Editing a nanobody against the toxin YoeB

The binder, a nanobody, covers a patch of strands and neighboring loops on the toxin YoeB from Candidatus Uhrbacteria bacterium.

Target sequence: MPPEILRITEKKHIIPYLEARQLMQQYEKVKAQLLSGDTFRTSFKELNPQNSGIWSFRINKQFRAHSIFNGNTLRVYKIDNHQ

Starting binder sequence: QVQLVESGGGLVQAGGSLRLSCTASGRTDDIEQLAWFRQAPGKERDRVSAIAWDGGDTWYHDSVKGRFTISRDNAKNTVYLQMNSLKPEDTAVYYCAAYDTDGPGPYGITIYWGQGTQVTVSS

Predicted structure:
Amino acid sequence: MPPEILRITEKKHIIPYLEARQLMQQYEKVKAQLLSGDTFRTSFKELNPQNSGIWSFRINKQFRAHSIFNGNTLRVYKIDNHQ
Amino acid sequence: QVQLVESGGGLVQAGGSLRLSCTASGRTDDIEQLAWFRQAPGKERDRVSAIAWDGGDTWYHDSVKGRFTISRDNAKNTVYLQMNSLKPEDTAVYYCAAYDTDGPGPYGITIYWGQGTQVTVSS
């Protein structure tokens, strides 16, 4: 089971990337869902290999965020443009 | 690329203590986290504890909470795992790992591994 998400932070390039693609409203909605404990609707899942500590969640049908946990902080380090 | 060197493993009686060290060298610009994993014979490698590269935020597997403490010496690029109240079940090879978020991995992250240090806890 993942740690409780108490905070979400982003590497420096993440927010500018999302703004440039007009994704901020969708991203903020997904962050609010994650912070409320909704891991199902966000498709929040741990990536391979097993027990990696690397987690993914869906922004929309095209974009996913990749992240790692630092304690109870989920740190977003990449946005993946997934067709 | 980062290189990781572990030390501090050994043989200890149940109830005893050990402190593991892991020193990182080379390119560390995009290391976000250091972690300890362990692998017992016949088992998968399990994540034991982690600490943010900048210090502060830590994580522990439930099986070690209250017994193990991860810490970092920022000046030496060294992470420690203080292991107290050791049990025979803690016997494993312990690996240091570094999470590089600018690596060539399929998710834009690479985990670099040390060679491991053996910890053996006798009853």

On the target, the strands present hydrophobic Ile54 and Ile68, aromatic Tyr77, polar His66 and Asn70, and positive Arg75 and Lys78. The loops add Lys11 and the stretch from Pro49 to Gly53. Numbering runs sequentially along each chain, not by an antibody scheme.

All structures here are modeled, and every binding effect is a prediction, not a measurement. Each round edits the baseline, the best design so far.

Problem 1. What would you expect from D30G in the binder's CDR1 loop together with T58I in CDR2?

Solution. Expect stronger binding. Binder position 30 gives up its salt bridge to target Lys11, which pairs with binder Asp102 instead. Position 58 only grazes target Gly71, before and after. The new bridge may make up for the old, but neither edit can be credited alone. Both enter the baseline.

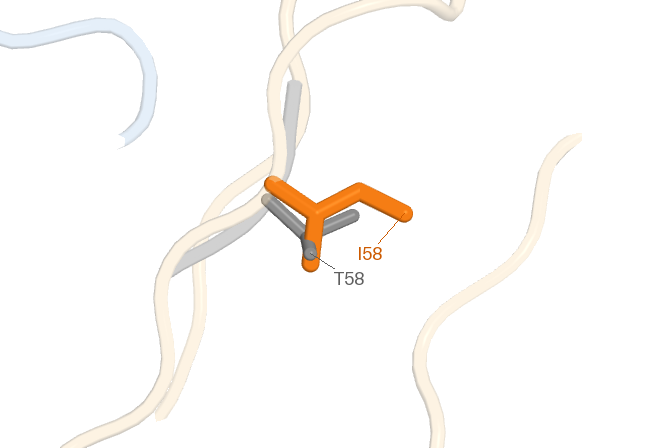
T58I is shown with the old side chain gray and the new one orange; target residues, blue in close-ups, are too distant to appear here. These views use one predicted model apiece and draw its polar contacts as dashes; the text counts only contacts that most of the models share.

Problem 2. With D57G in CDR2, does the binder become less sticky toward the target?

Solution. No, it is predicted to be about equally sticky. Binder Asp57 forms a salt bridge with target Arg7, rests against Asn70 and hydrogen-bonds to Thr73, whereas glycine merely brushes Asn70 and Gly71. Those polar contacts apparently bring little net benefit, perhaps because water serves these groups equally well. The baseline stays.

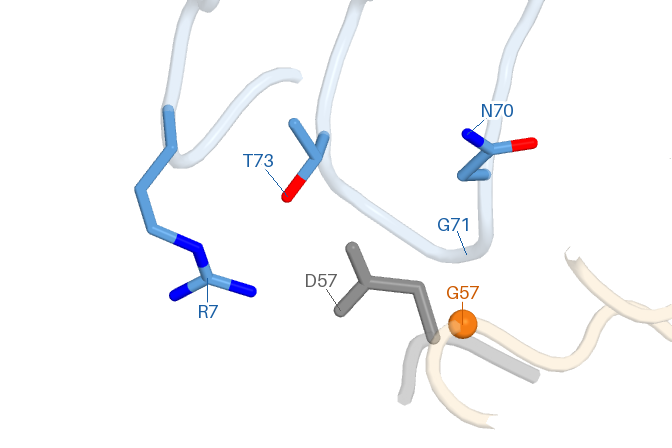
D57G is shown with target Arg7, Asn70, Gly71 and Thr73.

Problem 3. Does I58V in CDR2 leave binding intact?

Solution. Yes, predicted binding is essentially untouched. Valine, like isoleucine, only skims target Gly71, so the missing carbon probably does little at the interface. The baseline keeps Ile58.

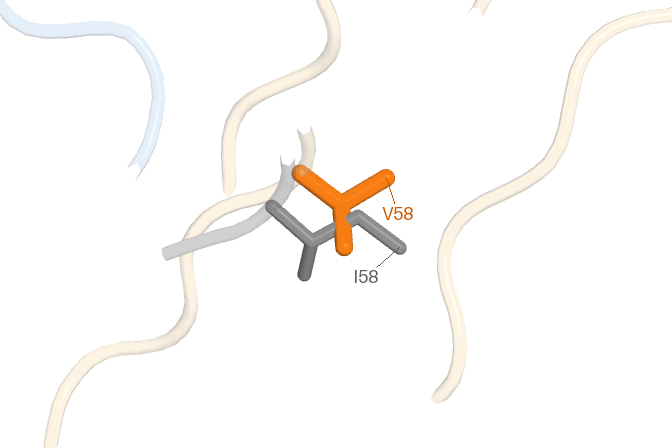
I58V is shown with no target residue near enough to draw.

Problem 4. Would I109L in CDR3 disrupt binding?

Solution. No, modeled binding looks undisturbed. Either isomer lies against target Ile54 and Tyr77, suggesting that this hydrophobic spot tolerates a change of branching. The baseline keeps Ile109.

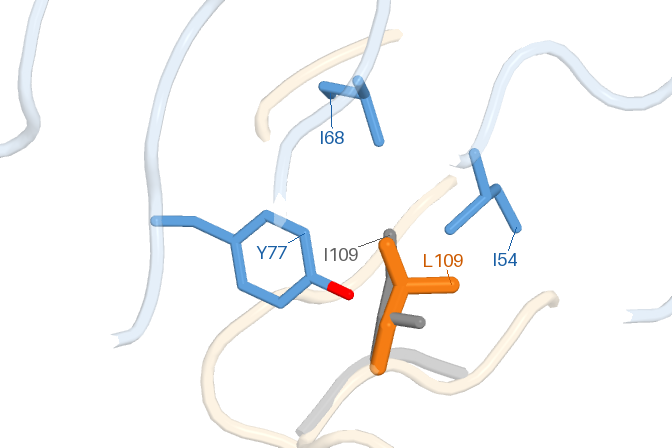
I109L is shown with target Ile54, Ile68 and Tyr77.

Problem 5. What would you expect if E32R were applied to CDR1?

Solution. Expect weaker binding. Binder Glu32 lies against target Lys11 and Arg75 and forms a salt bridge with the latter. Arginine puts a positive charge beside these positive residues, likely turning attraction into repulsion. The edit is dropped.

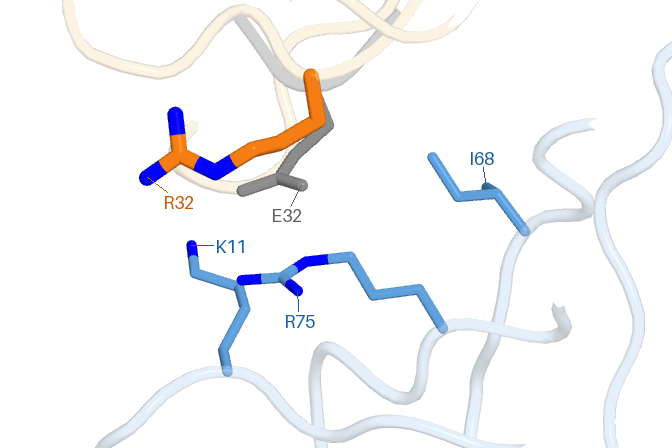
E32R is shown with target Lys11, Ile68 and Arg75.

Problem 6. With I111G in CDR3, does the binder become less sticky?

Solution. Yes, it is predicted to be far less sticky. Binder Ile111 nestles against target Pro49 and Ile54, while glycine makes no lasting contact. Binder Tyr99 also loses its packing against target Ser52 and Ile54, and binder Arg47 its hydrogen bond to the Ser52 backbone. The isoleucine seems to support the surrounding interface, and it stays.

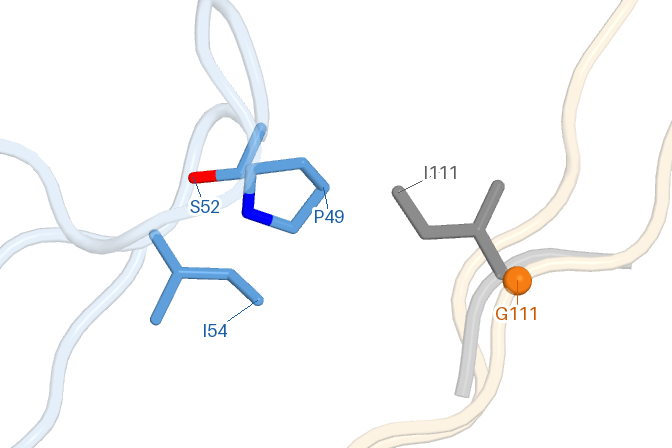
I111G is shown with target Pro49, Ser52 and Ile54.

Problem 7. Do I58L in CDR2 and Y99L in CDR3 together leave binding intact?

Solution. No, they severely impair predicted binding. Binder Tyr99 hydrogen-bonds to the backbone of target Ser52 and presses against Ser52 and Ile54; leucine only grazes target Ile68. Binder Ile111 also slips off target Pro49. Position 58 remains marginal, so Y99L is the likelier cause, though it is not isolated. Neither edit is kept.

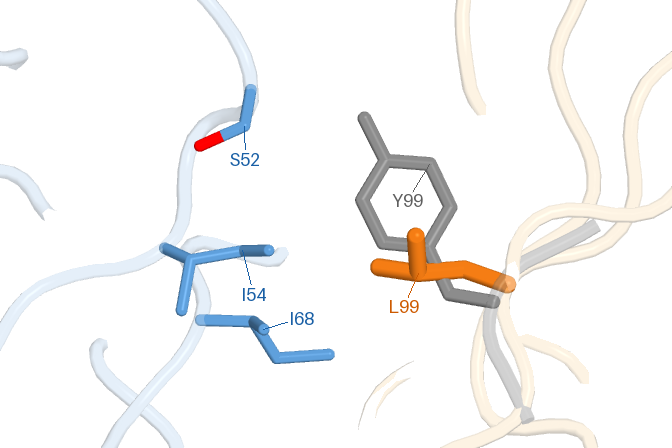
Y99L is shown with target Ser52, Ile54 and Ile68.

Problem 8. Would I111V in CDR3 disrupt binding?

Solution. Yes, computed binding weakens, though less than with glycine. Valine loses target Pro49 and scarcely reaches Ile54. The trend from isoleucine to valine to glycine suggests that this site rewards hydrophobic reach. The baseline keeps Ile111.

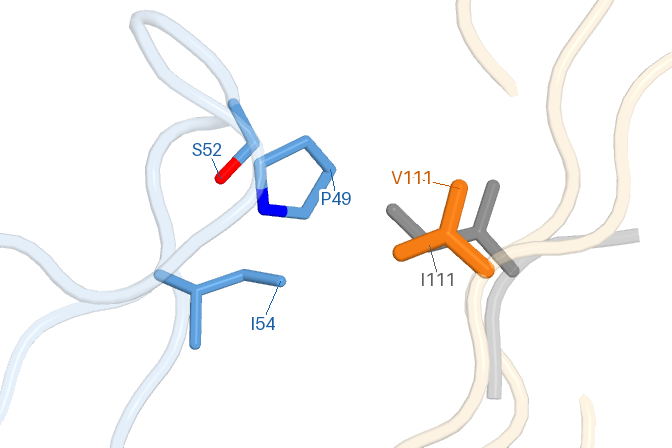
I111V is shown with target Pro49, Ser52 and Ile54.

Problem 9. What would you expect from Y107F with I111R, both in CDR3?

Solution. Expect much weaker binding. Binder Phe107 retains the packing against target Leu47 and His66 and the backbone hydrogen bond to Tyr77, but not the one to His66. Binder Arg111 leaves target Pro49 and Ile54 for Ser52, whose backbone loses its bond with binder Arg47. Charge at a hydrophobic site is a plausible cause, but the edits are not separated. Both are dropped.

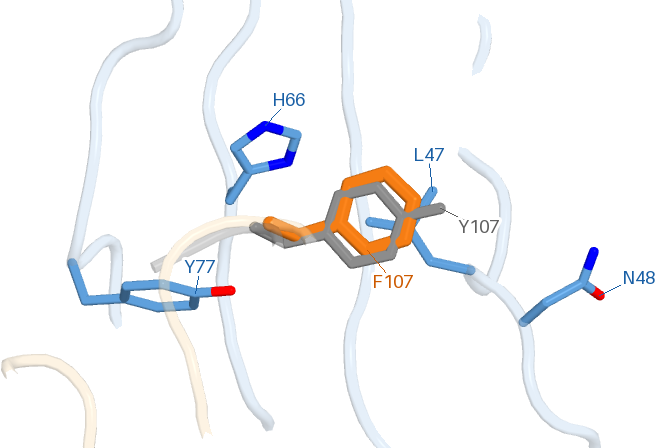
Y107F is shown with target Leu47, Asn48, His66 and Tyr77.

Problem 10. With G108E in CDR3, does the binder become less sticky?

Solution. Yes, the prediction is less sticky. Binder Gly108 lightly touches target Tyr77 and Lys78, and glutamate finds no stable partner despite the nearby lysine. The contacts explain little; the loop may need glycine's backbone freedom. The baseline stays.

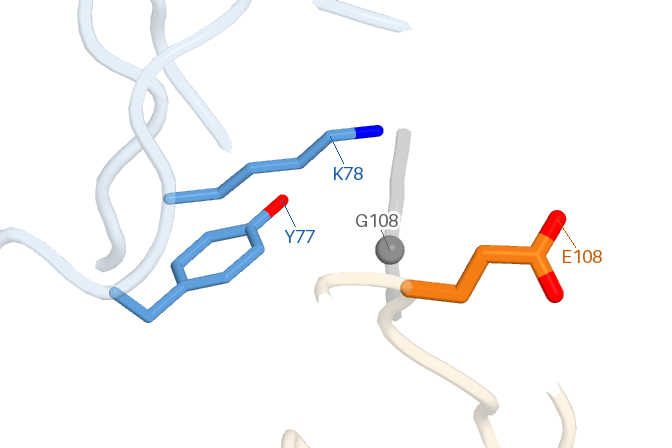
G108E is shown with target Tyr77 and Lys78.

Problem 11. Does D57E in CDR2 leave binding intact?

Solution. Yes, modeled binding is about the same. Glutamate reproduces aspartate's salt bridge to target Arg7, its packing against Asn70 and its hydrogen bond to Thr73. The longer acid appears to fit without adding anything, and it is not adopted.

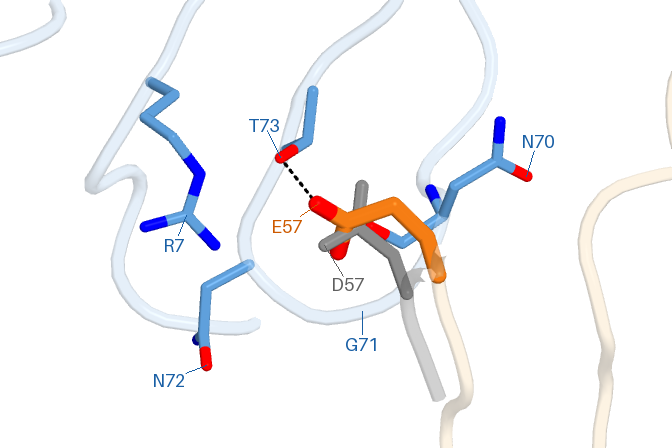
D57E is shown with target Arg7, Asn70, Gly71, Asn72 and Thr73.

Problem 12. Would Q33H in CDR1 with Y99F in CDR3 disrupt binding?

Solution. Yes, predicted binding falls sharply. Binder Gln33 hydrogen-bonds to target Asn70 and the Phe69 backbone, whereas histidine simply leans on Ile68 and Asn70. Binder Phe99, lacking the hydroxyl, leaves target Ser52 and Ile54 for Ile68, and binder Arg47 also loses its bond to Ser52. Packing seems a poor substitute for these hydrogen bonds, though each edit's share is unknown. Neither is kept.

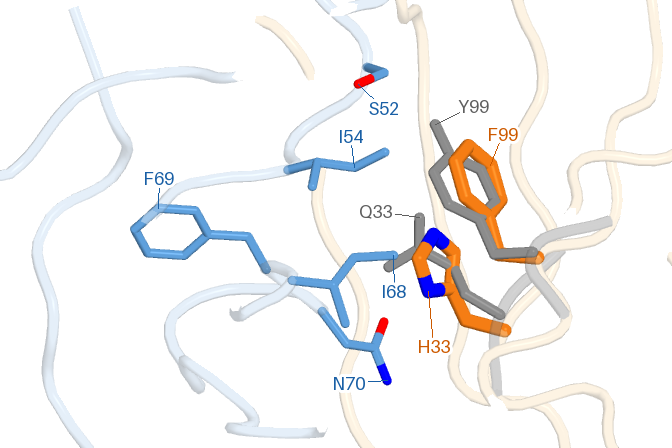
Q33H and Y99F are shown with target Ser52, Ile54, Ile68, Phe69 and Asn70.

Problem 13. What would you expect if T101E were applied to CDR3?

Solution. Expect weaker binding. Binder Thr101 hydrogen-bonds to target Lys11 and sits against Tyr77. Glutamate keeps Tyr77, bonds to Lys11 through its own backbone and adds a salt bridge to target Arg75. However, despite other gains, binder Gln33 and Arg47 lose hydrogen bonds to target Asn70 and Ser52, respectively. The rearrangement may cost more than the bridge earns. The edit is dropped.

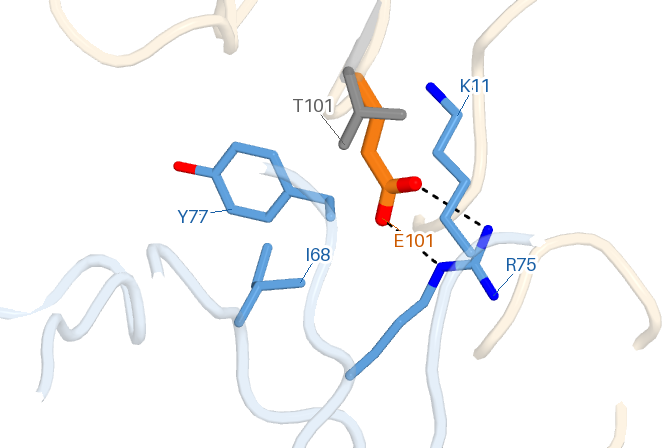
T101E is shown with target Lys11, Ile68, Arg75 and Tyr77.

Problem 14. With T101L in CDR3, does the binder become less sticky?

Solution. Yes, it is computed to be less sticky. Leucine still meets target Tyr77 but loses the hydrogen bond to Lys11, and binder Glu32 no longer lies against target Arg75. New hydrogen bonds elsewhere evidently do not compensate. With glutamate also disfavored, a small polar side chain seems to suit this position. The baseline keeps Thr101.

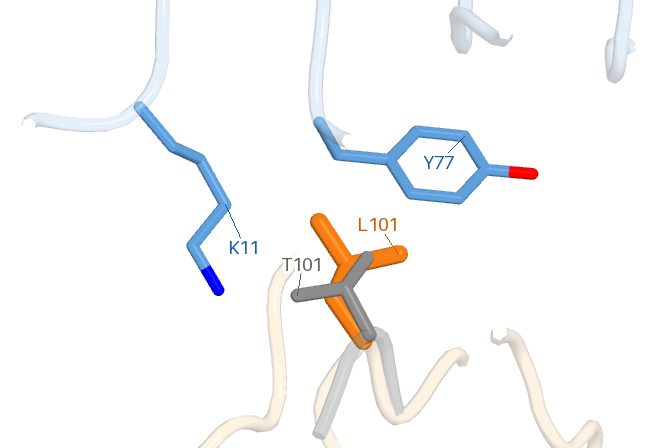
T101L is shown with target Lys11 and Tyr77.

Problem 15. Does Y107K in CDR3 leave binding intact?

Solution. Yes, and predicted binding improves. Lysine gives up the ring's packing against target Leu47 and His66, keeps its backbone hydrogen bonds to His66 and Tyr77, and adds a bond to the Asn48 backbone. The backbone of binder Pro106 also gains a bond to target Lys78. A long, flexible donor may suit this spot better than a ring. Y107K enters the baseline.

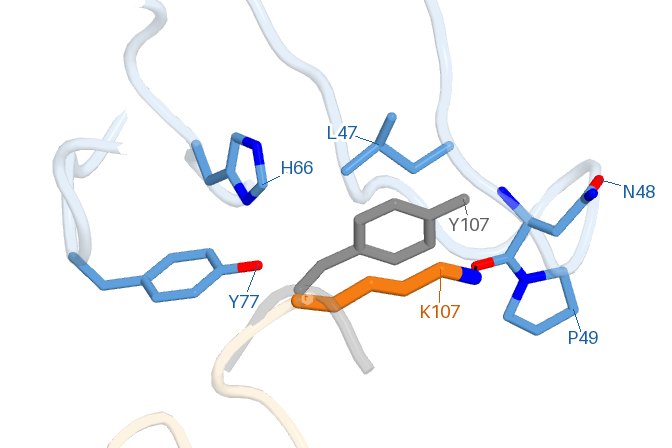
Y107K is shown with target Leu47, Asn48, Pro49, His66 and Tyr77.

Problem 16. Would Y99K in CDR3 disrupt binding?

Solution. Yes, modeled binding is badly disrupted. Lysine only skims target Ser52 and Gly53, losing tyrosine's hydrogen bond and its fit against Ser52 and Ile54. Binder Phe37 and Arg47 lose packing with target Ser52, as does binder Ile111 with target Pro49. The tyrosine probably anchors this whole region, and it stays.

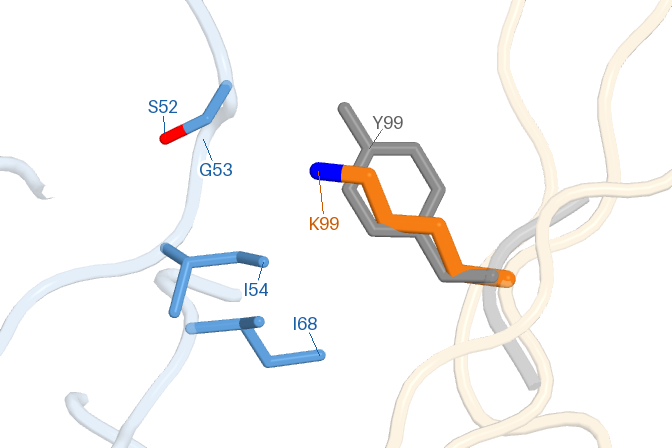
Y99K is shown with target Ser52, Gly53, Ile54 and Ile68.

Problem 17. What would you expect from Y99N with I111G, both in CDR3?

Solution. Expect much weaker binding. The variant cannot be placed reliably on the target, so its contacts are unknown. Removing the large side chains that cover target Pro49, Ser52 and Ile54 plausibly leaves too little to hold that patch. Both edits are dropped.

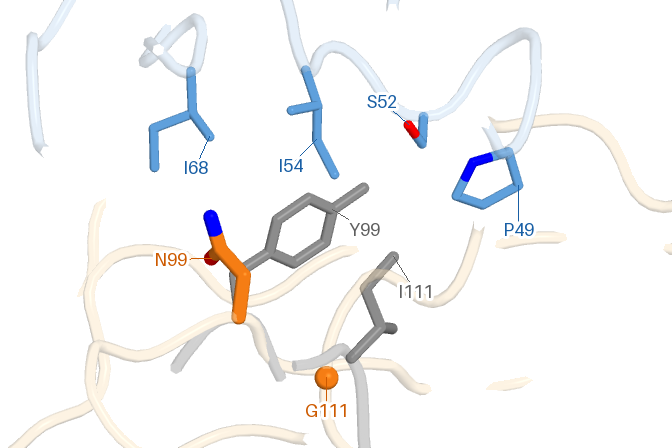
The Y99N, I111G variant is laid onto the earlier design's pose, with target Pro49, Ser52, Ile54 and Ile68.

Problem 18. With D57G in CDR2, now on the baseline carrying Lys107, does the binder become less sticky?

Solution. No, it is predicted to become stickier. Glycine again gives up target Arg7 and Thr73 and only brushes Asn70 and Gly71. This time, in the binder's framework, Phe37 moves from target Ser52 to Pro49, and Asp46 gains packing and a hydrogen bond with target Gln50. Binder Pro106 and Lys107 lose backbone bonds to target Lys78 and His66, respectively. Glycine may let this binder settle differently, although the contacts do not clearly explain the contrast with round 2. D57G enters the baseline.

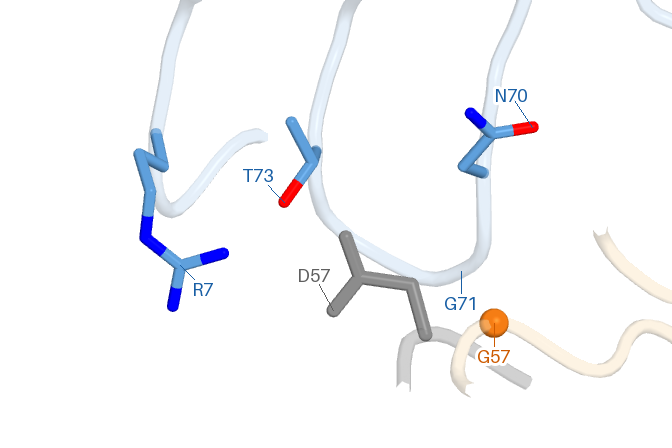
D57G is shown with target Arg7, Asn70, Gly71 and Thr73.

Problem 19. Does P106F in CDR3 leave binding intact?

Solution. No, it impairs predicted binding. The backbone of binder Pro106 now hydrogen-bonds to target His66, while phenylalanine holds no persistent contact. Binder Gly105 also loses its backbone bond to target Lys78. Proline's rigidity likely shapes the loop for these bonds. The edit is dropped.

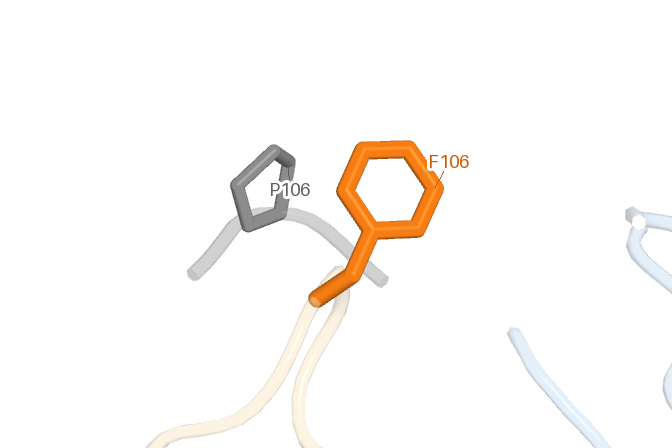
P106F is shown with the old binder laid onto the new pose and no target residue near enough to draw.

The best design carries D30G, D57G, T58I and Y107K. It is predicted to bind far better than the start, with a confidently modeled interface.

Final binder sequence: QVQLVESGGGLVQAGGSLRLSCTASGRTDGIEQLAWFRQAPGKERDRVSAIAWDGGGIWYHDSVKGRFTISRDNAKNTVYLQMNSLKPEDTAVYYCAAYDTDGPGPKGITIYWGQGTQVTVSS

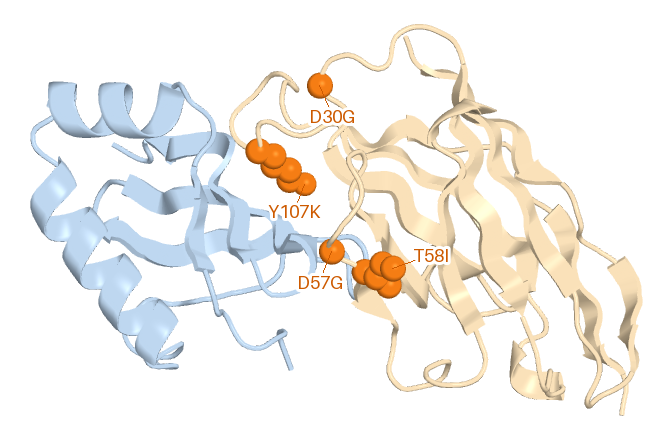
The final complex shows the target in pale blue, the binder in pale orange and side chains that differ from the start as orange spheres.

The predictions favor, above all, a binder that covers target Pro49, Ser52 and Ile54, using a ring with a hydroxyl at binder Tyr99 and a full-sized hydrophobic side chain at Ile111. Binder framework residues Phe37, Asp46 and Arg47 flank the same target loop. Target Arg75 and Lys11 are met by the binder's acidic Glu32 and Asp102 and small, polar Thr101, while binder Gln33 supplies hydrogen bonds to target Phe69 and Asn70.

In the binder's CDR3, the predictions favor keeping Pro106 and Gly108, prefer lysine to tyrosine at 107, and accept isoleucine or leucine at 109. CDR2 is more forgiving, and glycine at 57 helps in the design carrying Lys107. They disfavor positive charge at binder position 32, larger side chains at 101, shrinking Ile111 and replacing Tyr99.